# Editing a minibinder against Si:dkeyp-73d8.9

The target, Si:dkeyp-73d8.9: MRRFLILLSVLLVLEGNEAYEQLNQHEQRIVDKAIKQANEELGKQQHLDYSSILQANDGKRMLHVLLKPTSCEKKTPADHQGNCEIRHKAKPQVSCVACHEDINCFPLREHVKTTKAINDCLTSLSQQGGGLVLS

The starting binder: NLSEEEEEKRNMKVFKALLKKFEAIKKRVKQPDDLMKEVQKLIQFVDKNVPPKNRDDFYAAIVEFAEAYRKQILAAQAQ

A model of the two together, with the target as the first chain:
Amino acid sequence: MRRFLILLSVLLVLEGNEAYEQLNQHEQRIVDKAIKQANEELGKQQHLDYSSILQANDGKRMLHVLLKPTSCEKKTPADHQGNCEIRHKAKPQVSCVACHEDINCFPLREHVKTTKAINDCLTSLSQQGGGLVLS
Amino acid sequence: NLSEEEEEKRNMKVFKALLKKFEAIKKRVKQPDDLMKEVQKLIQFVDKNVPPKNRDDFYAAIVEFAEAYRKQILAAQAQ
Repeated sequence: MRRFLILLSVLLVLEGNEAYEQLNQHEQRIVDKAIKQANEELGKQQHLDYSSILQANDGKRMLHVLLKPTSCEKKTPADHQGNCEIRHKAKPQVSCVACHEDINCFPLREHVKTTKAINDCLTSLSQQGGGLVLS
Repeated sequence: NLSEEEEEKRNMKVFKALLKKFEAIKKRVKQPDDLMKEVQKLIQFVDKNVPPKNRDDFYAAIVEFAEAYRKQILAAQAQ
């Protein structure tokens, strides 16, 4: 177990910085909703906040958002806190899948549910003609 | 049935294989959508090869790889 934590620390050196301020207005609104929902449903003592977007479709109607625990205590309402440092080694990390305005959040171990939420959203969007294919 | 030392050696072997897969993905995959397809395959590899009690660390490693490499892809596309 401890040797895996050391190896994970080496992987953290590969970390890129992604700033919440670089998100467009639509992305920030969705991320704000994800932060509120994840802290309410899955939050412990530590405030969860934005780390990155892992996946998005064209038009950004599906967003897969990664949230991590921070140096701050959880508050109500749980809004984005730019002054809170992300604790990259802290658990749990949370994935939220936003499909339009519908957000579903899961801890990383529930990856089957996360994958299902992503695939269901992408299928729904393709049925609405959102999947334009250029060939 | 495995001792703690033998279990750590097995898990380390799986983790080294995972790191090689990360490097192979970086050479082959240059689009964010393709990256996430590869991430799903990496998660399945972990499910097949790592006992449930040890999987969380591997999932975190995969997600952090995906986080970092997606940023690199997008930065390269902005150039």

All structures here were computed rather than measured, so read every effect on binding as a prediction.

1. The first mutant was E67Y. On the binder's third helix, E67 hydrogen-bonded to target S51 and S52, lay against S52 and L66, and formed a salt bridge with K68. The edit was worth a look because it severely impaired predicted binding relative to the starting design, our initial reference. The mutant could not be placed reliably on the target. A bulky, neutral tyrosine probably could not stand in for a carboxylate serving two hydroxyls and a lysine.

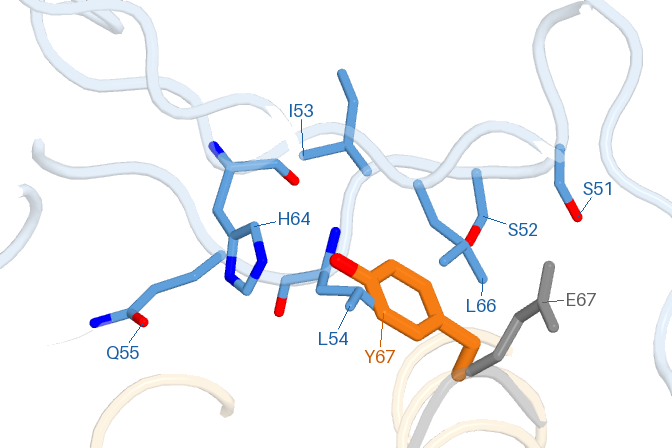
E67Y near target S51, S52 and L66, with the old side chain in gray, the new one in orange and target residues in blue. Dashes in these pictures mark polar contacts in a single prediction; the text counts only contacts that most of the models share.

2. Let's talk about A60K, also on the third helix, where the alanine only grazed target Q93 and L108. It hurt predicted binding badly, leaving no trustworthy model of the complex. Light contact need not mean spare room: a long, charged lysine may not have fitted where a methyl group did.

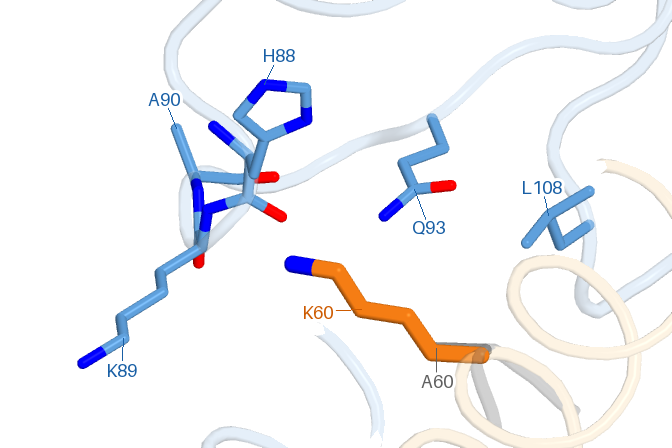
A60K with target H88, K89, A90, Q93 and L108.

3. M12E changed a first-helix methionine that just brushed target F4. The prediction was that it made the binder more potent than the reference. The glutamate formed no lasting contact with the target, so the contacts did not explain the gain. M12E was carried forward as the new reference.

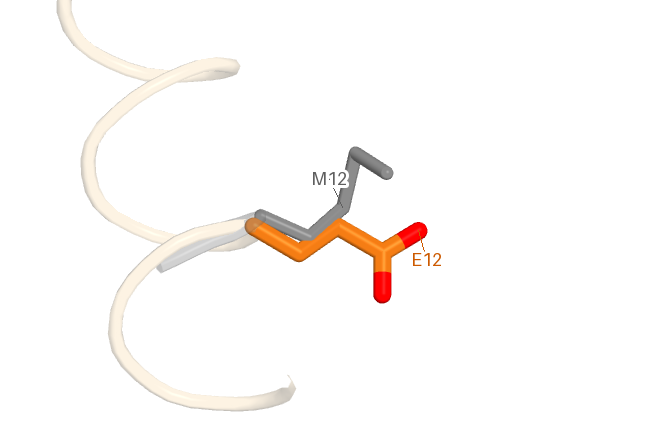
M12E, with no target residue near enough to draw.

4. R10E+E12M+V39R+A68T spanned all three helices and restored the methionine at position 12. None of the four outgoing residues touched the target consistently in the reference. With these edits made, binding was predicted to be far poorer, and the binder's placement became uncertain. No single edit could be blamed, though an arginine replacing hydrophobic V39 might have disturbed the binder's own fold.

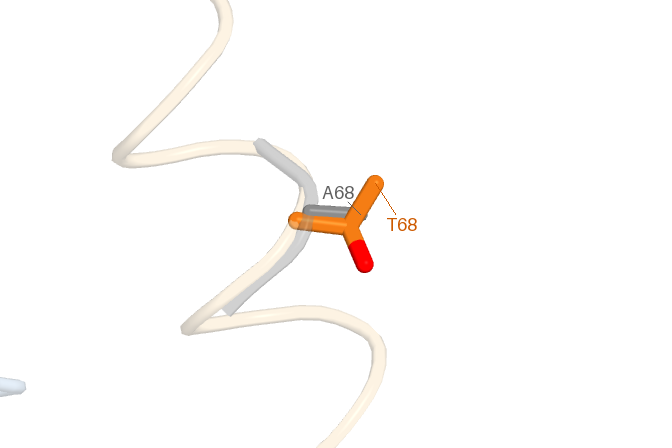
A68T, one of the four edits, with no target residue within drawing range.

5. Next came V63Q+E64K+R70Y+Q79R. Binder V63 rested on target L66 and L108, E64 skimmed H88, and R70 lay along I53 and L54, hydrogen-bonding to their backbone. Q79, at the binder's tip, had no stable partner. The verdict was a binder likely much looser than the reference, with no dependable binding arrangement. Putting a polar group against two leucines and removing arginine's hydrogen-bond donors were both plausible costs, but this mutant could not separate them from the other edits.

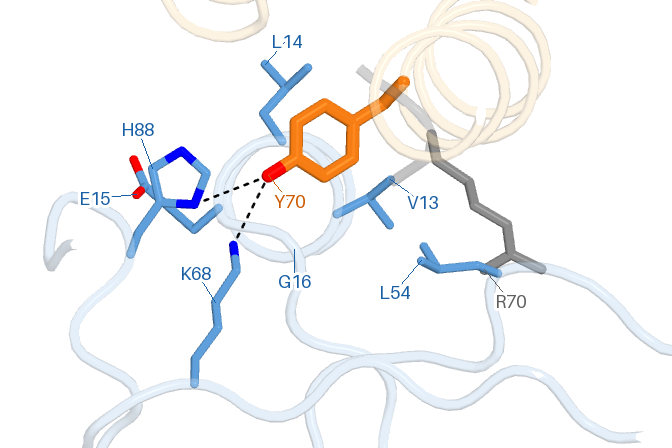
R70Y with target V13, L14, E15, G16, L54, K68 and H88.

6. M36R replaced a second-helix methionine that leaned on target L54. It merited a look because it sharply weakened predicted binding. No convincing complex emerged. Arginine is long and flexible like methionine, but its charged tip was probably a poor neighbor for the leucine.

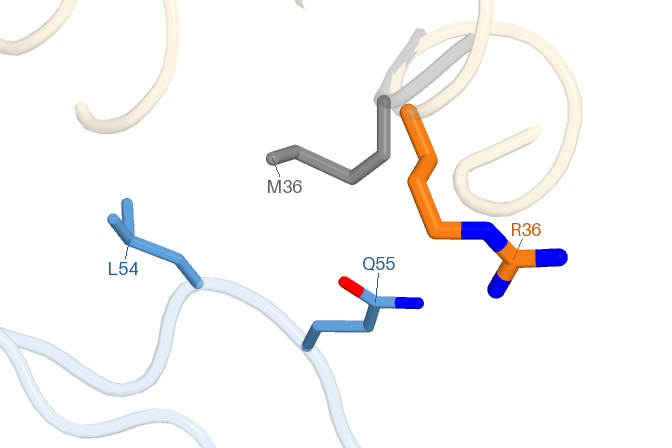
M36R beside target L54 and Q55.

7. Consider D47K, farther along the second helix, where the aspartate hydrogen-bonded to target H111. It did great harm to predicted binding, and the binder found no clear position on the target. Aspartate can accept a hydrogen bond from histidine, whereas charged lysine can only donate and is much longer, so the pairing was probably lost.

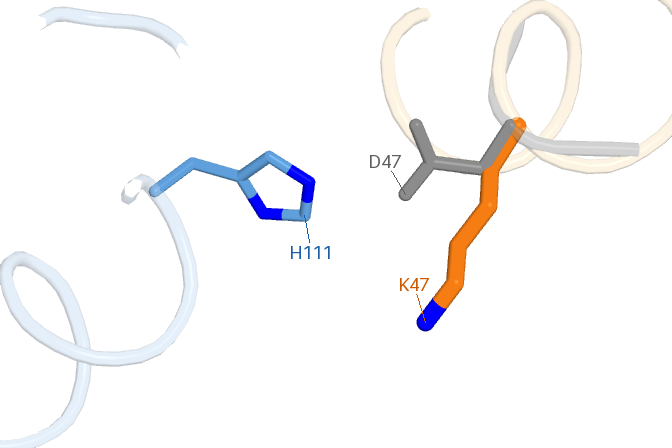
D47K beside target H111.

8. Q40M altered a second-helix glutamine in marginal contact with target T115. It was predicted to render the binder far less potent than the reference, and the modeled docking was unreliable. So faint a contact hardly explained so large a drop, although a polar amide may suit the threonine's hydroxyl better than methionine does.

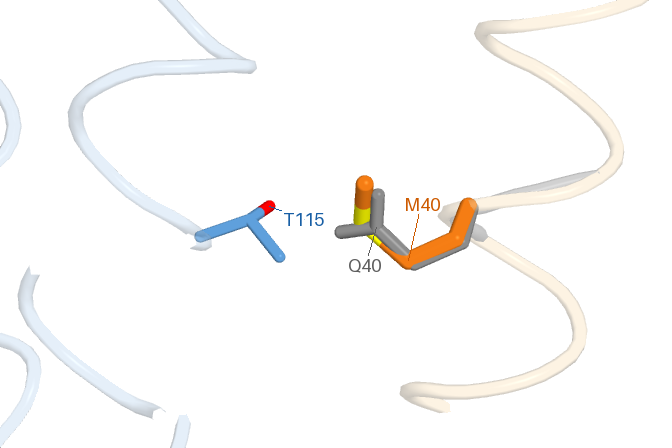
Q40M beside target T115.

9. Y59F removed just the hydroxyl from a third-helix tyrosine that nestled against target L108, R109 and H111. With this edit, the expected binding was much poorer, and no arrangement of the pair was credible. The contacts offered little explanation, since phenylalanine kept the ring and the tyrosine showed no hydrogen bond to the target in this reference.

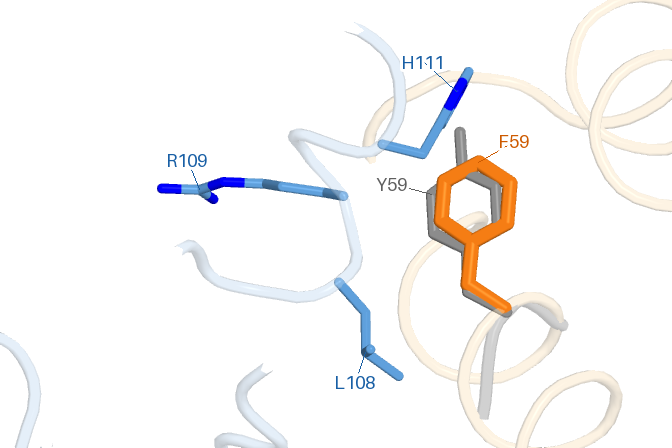
Y59F among target L108, R109 and H111.

10. E64K was now tested alone, reversing the charge of a glutamate that lightly touched target H88. The result was a binder predicted to be far looser than the reference, again without a settled position. Target K68 and K89 were nearby, so repulsion between lysines was a reasonable suspect. This edit alone could have accounted for the drop in mutant 5, leaving the other three edits there unjudged.

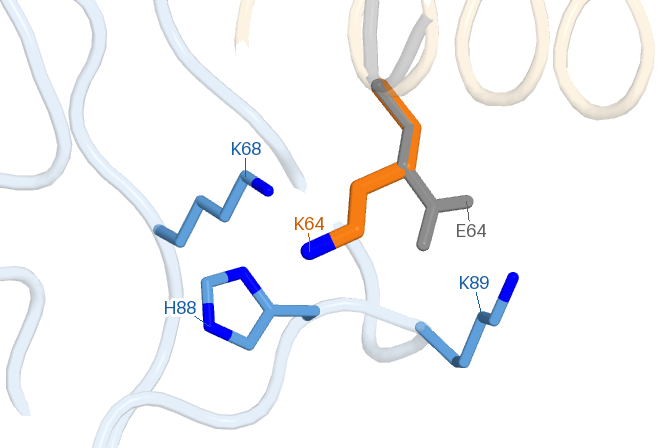
E64K near target K68, H88 and K89.

11. I43L swapped a second-helix isoleucine, which sat against target H111, for its isomer. It deserved attention because it greatly improved predicted binding. The leucine still met H111, while binder Q40 gained packing against target T115 and binder D56 against target K91. Leucine branches farther from the backbone and favors helices more, which may have let the binder seat more snugly. The reference now carried M12E+I43L.

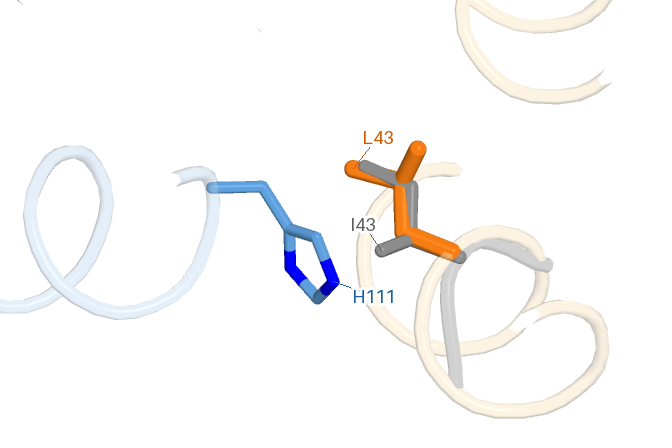
I43L beside target H111.

12. Let's turn to A68S, on the third helix, where the alanine made glancing contact with target L12. It left predicted binding about the same. The serine gained a hydrogen bond to target E15, but such a bond may only repay the cost of taking both groups away from water. The reference kept its alanine.

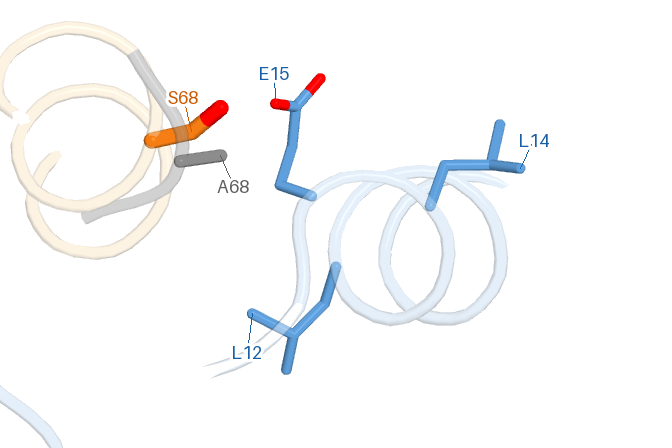
A68S with target L12, L14 and E15.

13. E7R reversed a charge on the first helix, at a position with no regular target partner. The mutant was predicted to be about as potent as the reference. The arginine found no partner either, and binder D56 lost its packing on target K91 at no evident cost. Charge seemed to matter little at this spot, and the edit was not kept.

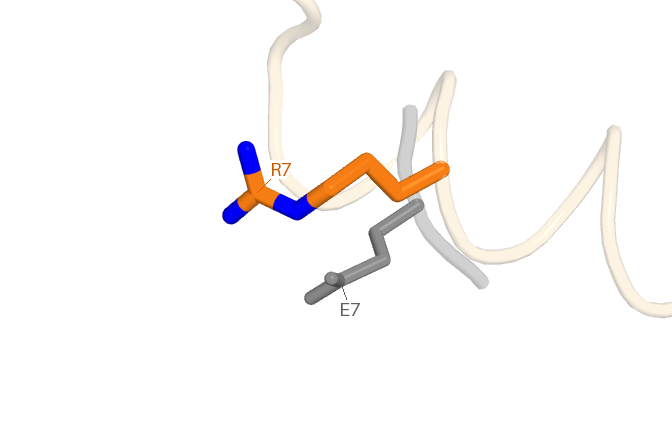
E7R, with no target residue close enough to appear.

14. L2M changed a leucine in the binder's opening loop that made no sustained contact with the target. With it, binding was expected to be comparable. The methionine also stayed clear of the target, which probably explained the indifference, and the reference was unchanged.

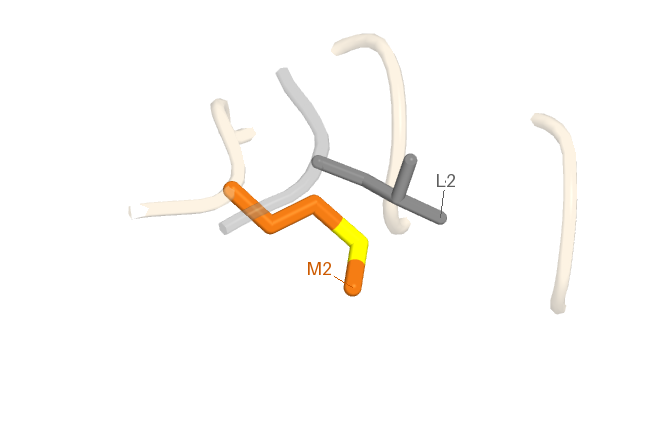
L2M, with no target residue nearby to show.

15. L2M+N54D+E64T+A68F combined that loop edit with three on the third helix. In the reference, binder L2 had no steady partner, N54 grazed target M1, and A68 brushed target L12. Binder E64 by now had a salt bridge to target K68 and a hydrogen bond to Q93. The readout was a binder likely tighter than the reference. T64 packed against target L12 and F68 against L14, while binder M2 and D54 held no lasting contacts. The binder also shifted: its E8 hydrogen-bonded to the backbone of target R3, its E12 met R3, and its F15 reached L7. Meanwhile, binder D56 and R70 lost their packing on target K91 and I53, respectively. Better coverage of the target's leucine-rich N-terminal stretch may have outweighed the lost contacts. L2M had been neutral alone, but none of the other edits could be singled out. All four entered the reference.

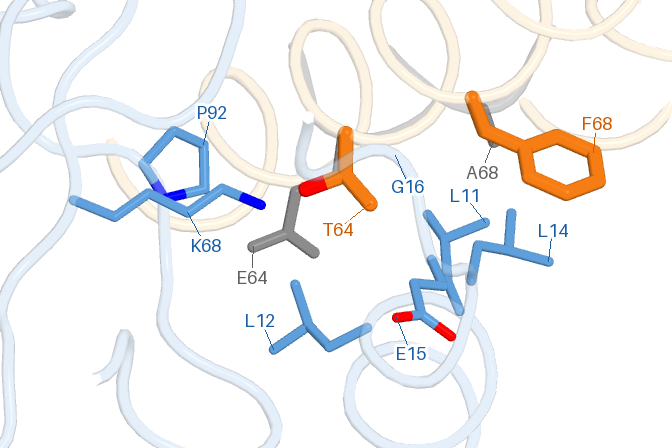
E64T+A68F with target L11, L12, L14, E15, G16, K68 and P92.

16. Y59F returned on this newer reference, where the tyrosine still lay against target L108, R109 and H111. It was worth a second look because this time it barely moved predicted binding. Phenylalanine kept all three contacts, and binder E8 gained a salt bridge to target R2. The ring seemed sufficient here, so the drop in mutant 9 may have reflected a more fragile reference. The tyrosine was retained.

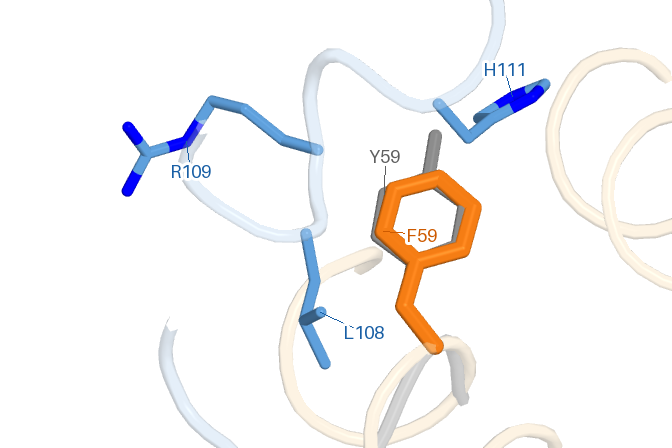
Y59F with target L108, R109 and H111.

The best design overall was mutant 15, carrying L2M+M12E+N54D+I43L+E64T+A68F relative to the start. It was predicted to bind far better than the starting design, with a confidently modeled interface.

Its sequence: NMSEEEEEKRNEKVFKALLKKFEAIKKRVKQPDDLMKEVQKLLQFVDKNVPPKDRDDFYAAIVTFAEFYRKQILAAQAQ

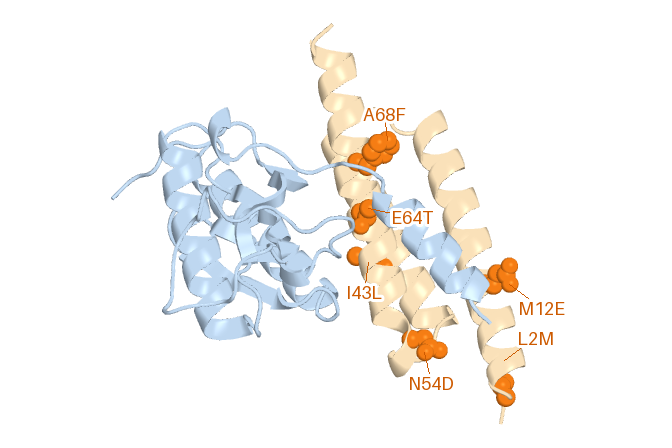
The whole final complex, with the target in pale blue, the binder in pale orange and side chains that differ from the start as orange spheres.

What did this target want from a binder? The predictions favored a third helix that mixed polar anchors with close packing. Binder E67 supplied a carboxylate for target S51, S52 and K68. Binder R70 bonded to the backbone of target I53 and L54 and paired with E18, while binder D56 and D57 paired with target R109 and K91. Among these anchors sat an aromatic ring at 59, a small alanine at 60, and V63 against target L66, P92 and L108. Of this group, only positions 59, 60 and 67 were tested individually.

On the second helix, the predictions favored leucine at 43 and aspartate at 47 around target H111, glutamine at 40 for target T115, and methionine over arginine at 36. The target's N-terminal stretch drew hydrophobic cover from binder F15, F22, F58, T64 and F68, with binder E8 and E12 engaging target R3.

The predictions argued against lysine at binder positions 47, 60 and 64, arginine at 36, methionine at 40 and tyrosine at 67. All of those were tested before I43L, and Y59F showed that a penalty on one reference can disappear on another.